# Fitting a nanobody to a putative partitioning-associated protein

The surface this nanobody covers is made of two helical stretches, the loops that follow them and a short piece of strand. It belongs to a putative partitioning-associated protein from Gammaproteobacteria, and the sequence used may be just one domain.

Target sequence: MITDIDSIGIVTPVAFKEMLATGNVESASIQVSEKGLIIVLQLGASTRILGRSRGGARCFHSVDGAASVLLQHGIYQFNVDVEGWLPRTLTRNKGRSLLGKASDDL

Starting nanobody: DVQLVESGGGSVQAGGSLRLSCAASGRTDSISIMAWFRQAPGKEREFVVAIFFRIGSTSYADSVKGRFTISVDNAKDTVYLQMNSLKPEDTAVYYCAARDIRRSRANRYDYWGLGTQVTVSS

This is the structural model for those sequences.
């Protein structure tokens, strides 16, 4: 779990796309921080967190959300380290199954 | 499998324009990124421009920003590179490359064309 995301450098979405297009992203992972799930990128010898255009780390509420961003950028293989994270589907009681929302619409 | 075929290369005087085409064929529905690279004699291959289909954005090398424009015709599975204000340093073989969302690792392109020569004389 990353407990001080401000101490790790941020890469902007524009810079990330440039590094990716030139073959300079060595790997990617989805990890837990004190502010939510984050995308951690290995950019040559540097480790960086994917940021927002307006600044700061981009944080996600779900693995699926973070993974979708990676897939949209053509990153097909990445690690997921969710030690210390409790997803909403395991803590949220909607009176439904753990497999998600029951289909009340039926 | 995807095949990429470049066309539109040729010779032009400095300040001129050329338009390159890259026609993709085969199983193209999983292509996430198409890009242009170039290689001048005695130099390493260098990045020119990429288009990210899934997010609808582009990334240009600084050396070509404002002069080169990438575009796509989805009906023909073809990507174009409009090259304006050409300079002698743009002389190179231009290669089209593509990433397959189901095969790609973060640092490579899965498919490459054979290239098309662009020569810019002063």
């Amino acid at each position: 779990m990353i407990t001080d995301i401000d101490s790790i450098g941020i890469v902007t979405p524009v810079a990330f796309k440039e590094m990716l297009a030139t073959g300079n992203v060595e790997s990617a992972s989805i990890q837990v921080s004190e502010k939510g799930l984050i995308i951690v990128l290995q950019l040559g010898a540097s480790t960086r967190i994917l940021g927002r255009s307006r600044g700061g780390a981009r944080c996600f509420h779900s693995v699926d959300g973070a993974a979708s961003v990676l897939l949209q950028h053509g990153i097909y293989q990445f690690n997921v380290d969710v030690e210390g994270w409790l997803p909403r589907t395991l803590t949220r009681n909607k009176g439904r199954s753990l497999l998600g929302k029951a289909s009340d619409d039926l | 499998d995807v095949q990429l075929v470049e066309s539109g290369g040729g010779s032009v005087q400095a300040g001129g324009s050329l338009r390159l085409s890259c026609a993709a064929s085969g199983r193209t529905d999983s292509i996430s990124i198409m890009a242009w690279f170039r290689q001048a004699p005695g130099k390493e291959r260098e990045f020119v421009v990429a288009i990210f289909f899934r997010i609808g954005s582009t990334s240009y090398a600084d050396s070509v920003k404002g002069r080169f424009t990438i575009s796509v015709d989805n009906a023909k599975d073809t990507v174009y590179l409009q090259m304006n204000s050409l300079k002698p340093e743009d002389t190179a073989v231009y290669y089209c490359a593509a990433r397959d969302i189901r095969r790609s690792r973060a640092n490579r392109y899965d498919y490459w064309g054979l290239g098309t020569q662009v020569t810019v004389s002063s």

Every structure here is predicted, and every change in binding is a model's judgment of those structures, not a measurement. Residues are numbered sequentially along each chain, without an antibody numbering scheme. Each step makes one or more substitutions in the working design, the best binder so far, and is compared with it. At the outset the model cannot place the nanobody on the target with confidence.

## The binder's CDR2 and CDR3 loops

Q: Binder residue R54, in CDR2, has no reliable contacts to go by. Would you expect R54L to loosen the predicted hold on the target?

A: Yes, the modelled hold loosens, and R54 stays. The pose remains uncertain, so we cannot tell why trading a positive charge for a hydrophobic side chain costs something.

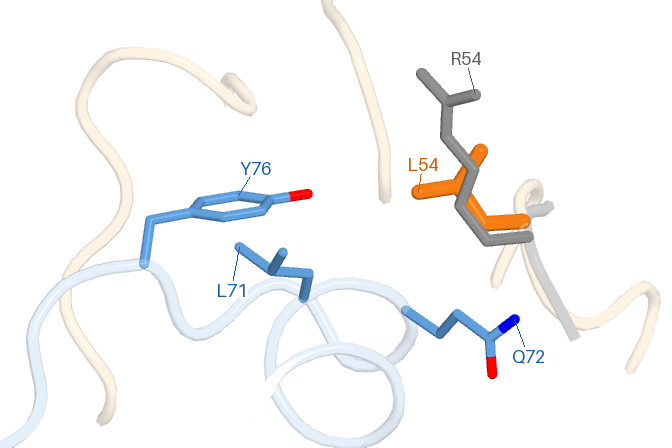
R54L is shown near target L71, Q72 and Y76, with the old side chain gray, the new one orange and target residues blue, as in all the close-ups. Dashes in these pictures mark polar contacts in a single prediction; a bond that most other predictions lack is treated as absent in the text.

Q: Suppose we can only afford variants predicted to bind better. Does F52V, at another CDR2 position with unknown partners, qualify?

A: It doesn't; predicted binding goes down, so we keep F52. Valine offers much less nonpolar surface than phenylalanine, which may matter, but there is no trustworthy pose to check this against.

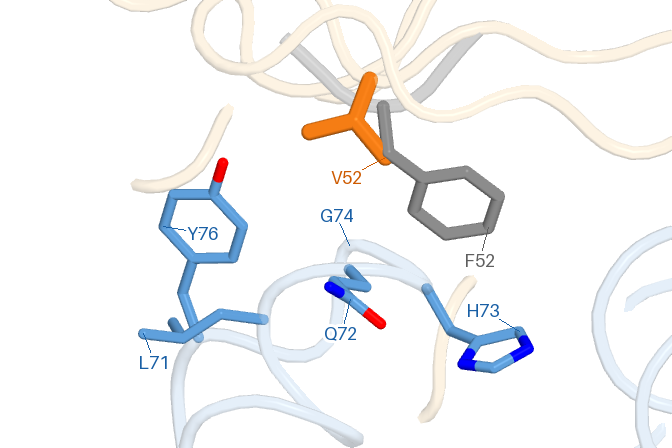
F52V is shown with target L71 through G74 and Y76, the old binder laid onto the new pose.

Q: S57 is a small polar CDR2 residue with no established contacts. If we make S57K, do we lose predicted affinity?

A: Yes, computed affinity falls, and S57 remains. Lysine adds both length and charge, and with the binder's position still in doubt we cannot blame either.

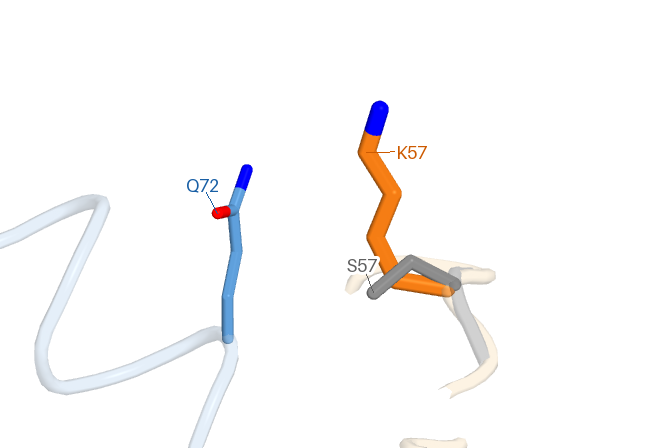
S57K is shown beside target Q72, the old binder laid onto the new pose.

Q: In CDR3, what Y109 touches is also unresolved. Should Y109D weaken the modelled grip?

A: Yes, the grip is predicted to weaken, and the tyrosine stays. Aspartate replaces a broad ring with a short acid that is costly to bury, although no dependable pose confirms that explanation.

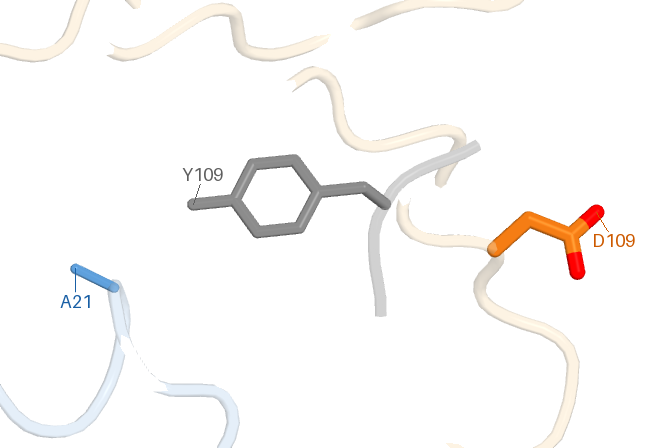
Y109D is shown beside target A21.

Q: Back in CDR2, I55 has no known partner. If only predicted improvements make the cut, does I55G?

A: It doesn't; computed binding drops, and I55 is retained. Glycine removes the side chain and makes the backbone more flexible. Either could hurt, and the placement is still too uncertain to say.

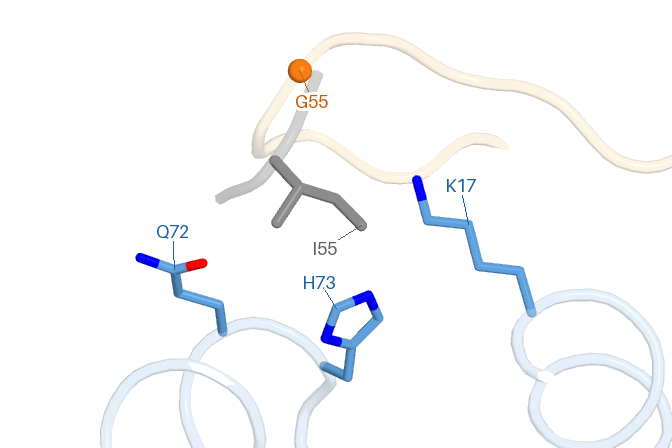
I55G is shown with target K17, Q72 and H73.

Q: The contacts of S104, in CDR3, are unknown too. Does S104T cost us predicted affinity?

A: Yes, it falls, so we keep serine. Threonine preserves the hydroxyl and adds only a methyl group. The model offers no firm pose and no visible reason for the loss.

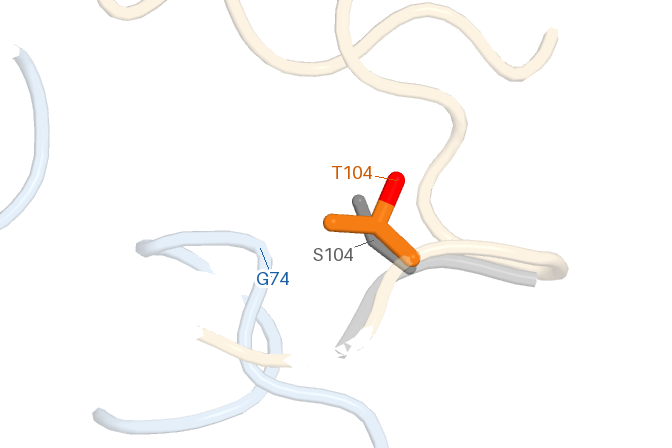
S104T is shown near target G74.

Q: A50 and S59 in CDR2, like S104, have no dependable contacts. Would you expect A50L+S59T+S104T, which enlarges all three, to loosen the modelled hold?

A: Yes, it is predicted to loosen, and the pose stays unresolved. S104T is unfavorable alone, but that tells us nothing about the other two substitutions individually. None is carried forward.

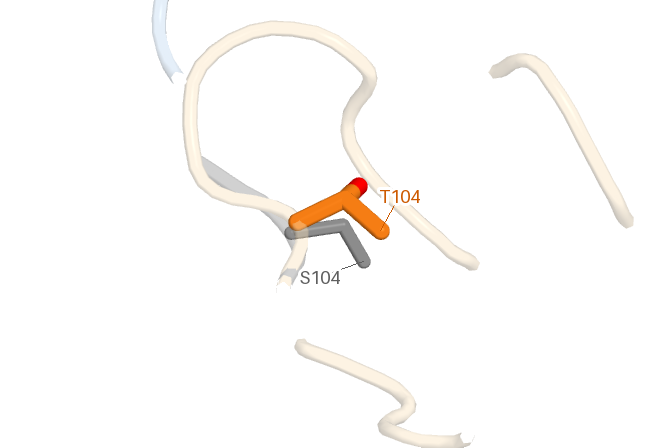
S104T from the combined variant is shown with the old binder laid onto the new pose and no target residue close enough to draw.

Q: I55 still has no assigned contacts. On a budget reserved for predicted gains, does I55L qualify?

A: It qualifies; predicted binding goes up, and L55 enters the working design. The model now places the binder confidently, with L55 resting against target K17, Q72 and H73. Leucine is the same size as isoleucine but branches farther from the backbone, and that shape may fit better against the nonpolar portions of these polar side chains.

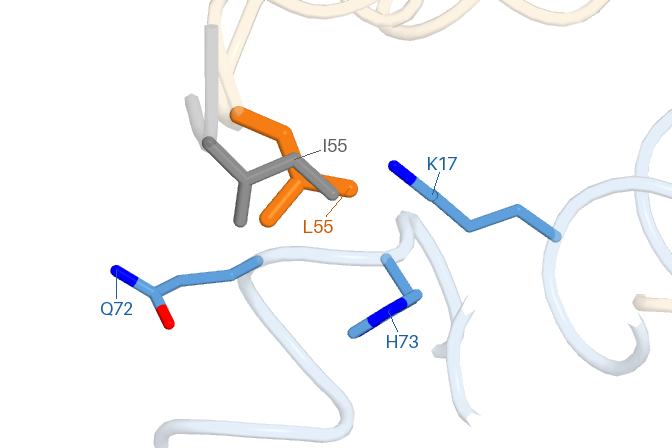
I55L is shown with target K17, Q72 and H73.

## CDR3 and the target's loops and strand

Q: Binder I101 lies against Y76 in a target loop. If we make I101V, do we lose predicted affinity?

A: No, computed affinity is about the same, and with no gain the working design keeps I101. The shorter valine only grazes target G74 and Y76, which suggests that isoleucine's extra carbon contributes little here.

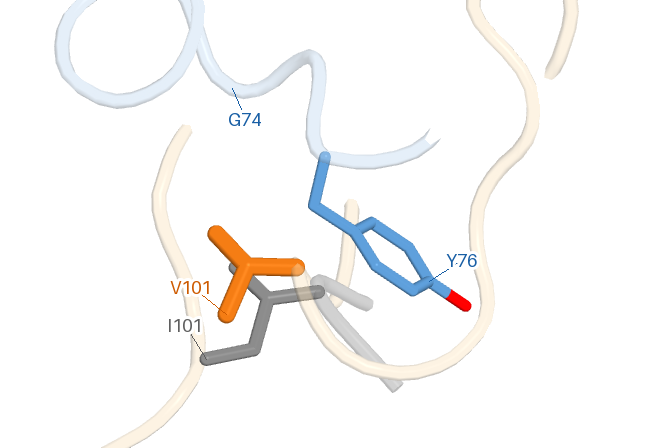
I101V is shown with target G74 and Y76.

Q: Binder A106 sits against target V25 and I75. Would you expect A106L to loosen the predicted hold?

A: No, the modelled hold becomes much tighter, and L106 is adopted. Leucine keeps both partners and also reaches target S27 on the strand. V25 and I75 form a hydrophobic patch that alanine's lone methyl probably leaves partly uncovered, so a larger aliphatic side chain can bury more of it.

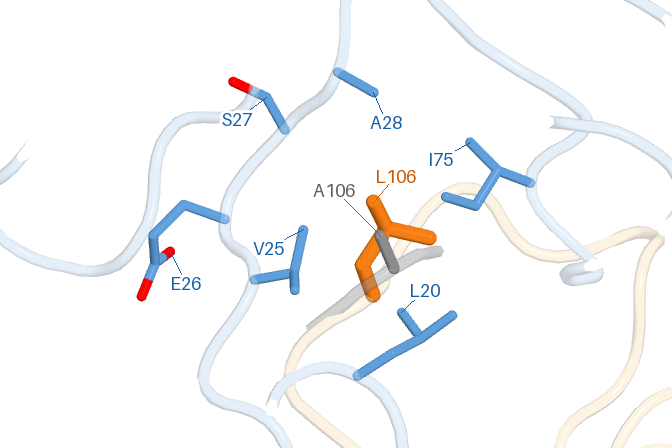
A106L is shown among target L20, V25, E26, S27, A28 and I75.

Q: Next door, binder N107 just brushes target G23, V25 and E26. If we pay only for predicted improvements, does N107Q qualify?

A: It does; computed binding rises, and Q107 is carried forward. Glutamine makes firmer contact with G23 and E26. It has the same amide on a chain one carbon longer, so the likely benefit is reach, with a polar tip that suits the exposed backbone and acidic side chain nearby.

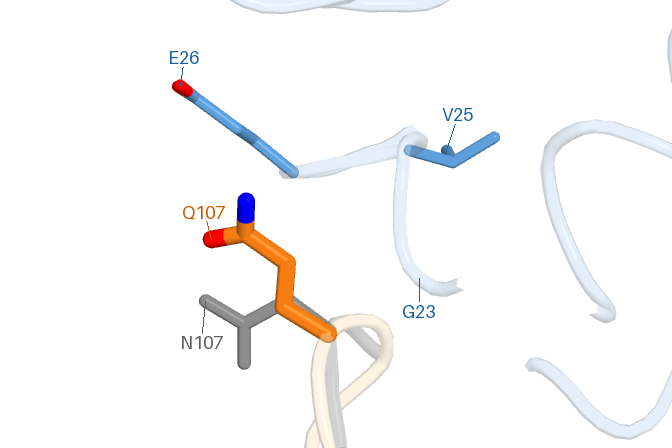
N107Q is shown with target G23, V25 and E26.

Q: Binder I101 rests on target Y76, while F53 in CDR2 and S104 make no lasting contact with the target. Do we lose predicted affinity with F53L+I101V+S104D?

A: No, the model predicts a gain, and all three join the working design. V101 sits against target G74 and Y76, D104 meets Q77, and L53 still has no steady partner. The added contact along this loop may help, or position 53 may influence the shape of CDR2. Because the substitutions arrive together, none can take the credit.

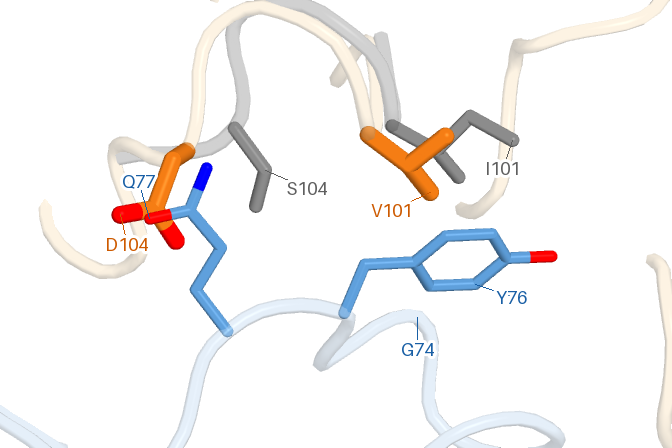
I101V and S104D are shown with target G74, Y76 and Q77.

## The target's helices and the loop around Q77

Q: Binder F52 now lies across K17, L20 and A21 on a target helix. Would you expect F52M to slacken the modelled hold?

A: Yes, it is predicted to loosen, so F52 stays. Methionine keeps K17 and L20 and picks up H73, but loses A21. Elsewhere, binder Q107 loses a contact it has in the working design with target V25. Since valine also fares worse here, hydrophobicity alone seems insufficient, and the broad, rigid ring probably covers this helix better.

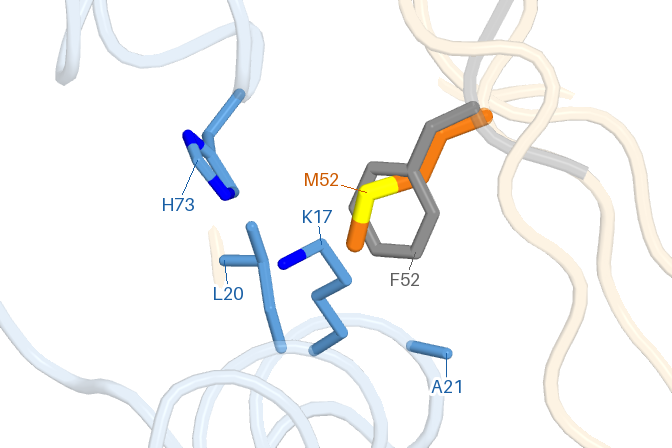
F52M is shown with target K17, L20, A21 and H73.

Q: In the working design, binder L55 contacts Q72 and H73 on the other helix. With room only for predicted gains, does L55F earn a place?

A: It doesn't; computed binding declines, and we keep L55. Phenylalanine retains Q72 but gives up H73, and binder F52 loses touch with target A21. The bulkier ring may displace CDR2. With glycine and isoleucine also trailing leucine, this position appears to need both moderate size and a particular shape.

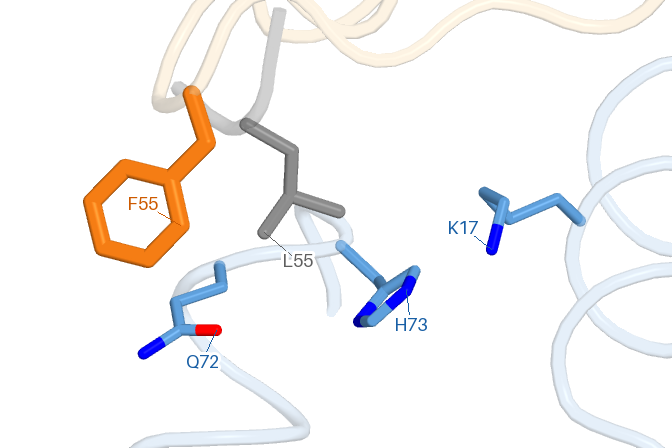
L55F is shown with target K17, Q72 and H73.

Q: Binder R99, in CDR3, forms a hydrogen bond to the backbone of target L20. If we make R99F, do we lose predicted affinity?

A: Yes, computed affinity falls sharply, and the model can no longer settle on a pose. R99 stays. Backbone carbonyls near the end of a helix often lack partners within it, and arginine is a long-reaching donor well suited to them. Phenylalanine's side chain cannot donate such a bond, so the substitution probably removes an anchor.

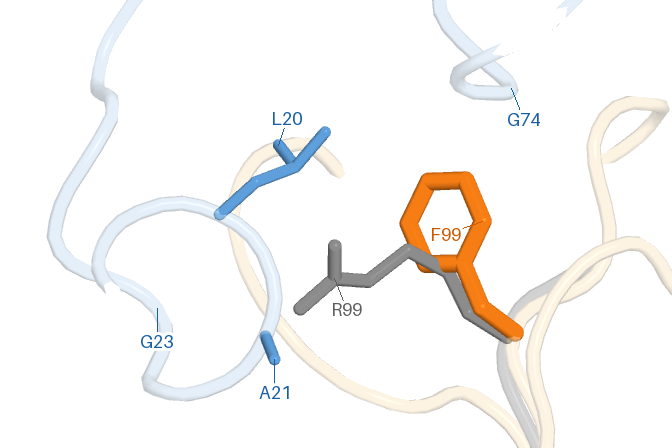
R99F is shown with target L20, A21, G23 and G74, the variant laid onto the earlier design's pose.

Q: Binder D104 touches target Q77. Would you expect D104S, which restores the original residue, to loosen the predicted hold?

A: No, the modelled hold is essentially unchanged, and the working design keeps D104. Serine stays against Q77 and forms a hydrogen bond with it. The negative charge therefore looks dispensable, and S104D is unlikely to explain the earlier combined gain by itself.

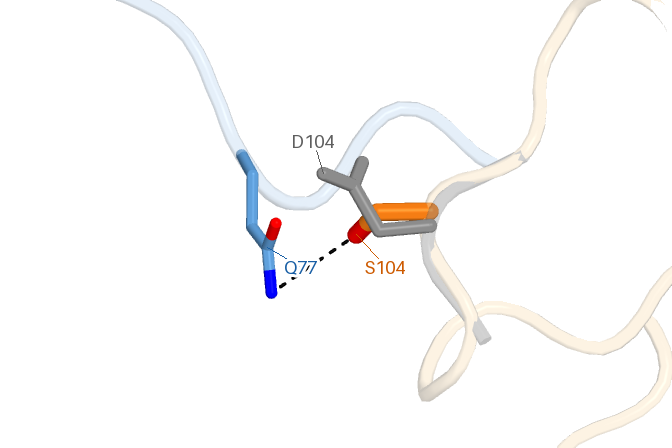
D104S is shown beside target Q77.

## What this target asks of a binder

The best design overall carries F53L+I55L+I101V+S104D+A106L+N107Q. It is predicted to bind far better than the starting nanobody, and its modelled interface is confident.

Final sequence: DVQLVESGGGSVQAGGSLRLSCAASGRTDSISIMAWFRQAPGKEREFVVAIFLRLGSTSYADSVKGRFTISVDNAKDTVYLQMNSLKPEDTAVYYCAARDVRRDRLQRYDYWGLGTQVTVSS

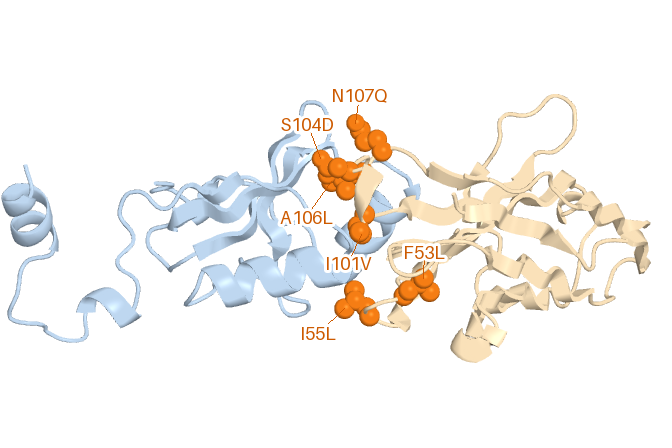
The whole final complex is shown with the target pale blue, the binder pale orange and the side chains that differ from the start as orange spheres.

The predictions favor well-fitted hydrophobic side chains at three binder positions. Leucine at 106 covers target V25 and I75 and brings the standout gain. Leucine at 55 fits against target Q72 and H73, and phenylalanine at 52 spans target K17, L20 and A21.

They also favor hydrogen bonds to the backbone where that first helix ends. In the final model, binder R99 bonds to target L20, Y109 to A21 and Q107 to G23, with Q107 also lying against V25 and E26. Position 99 appears to need a long donor, 107 an amide with enough reach, and 109 its tyrosine ring.

Around the edges, binder S57 touches target K17, so the predicted loss with lysine there may reflect crowding or like charges. Framework residue F47 rests on target A21 and T22, though it is never varied. The loop from target G74 to Q77 is more forgiving, accepting isoleucine or valine at binder position 101 and serine or aspartate at 104.

Above all, the predictions argue against replacing the arginine at 99 with an aromatic ring. They also disfavor valine or methionine at 52, and glycine or phenylalanine at 55. Leucine at 54, lysine at 57, threonine at 104 and aspartate at 109 fare poorly too, but those warnings come from uncertain poses and deserve less weight.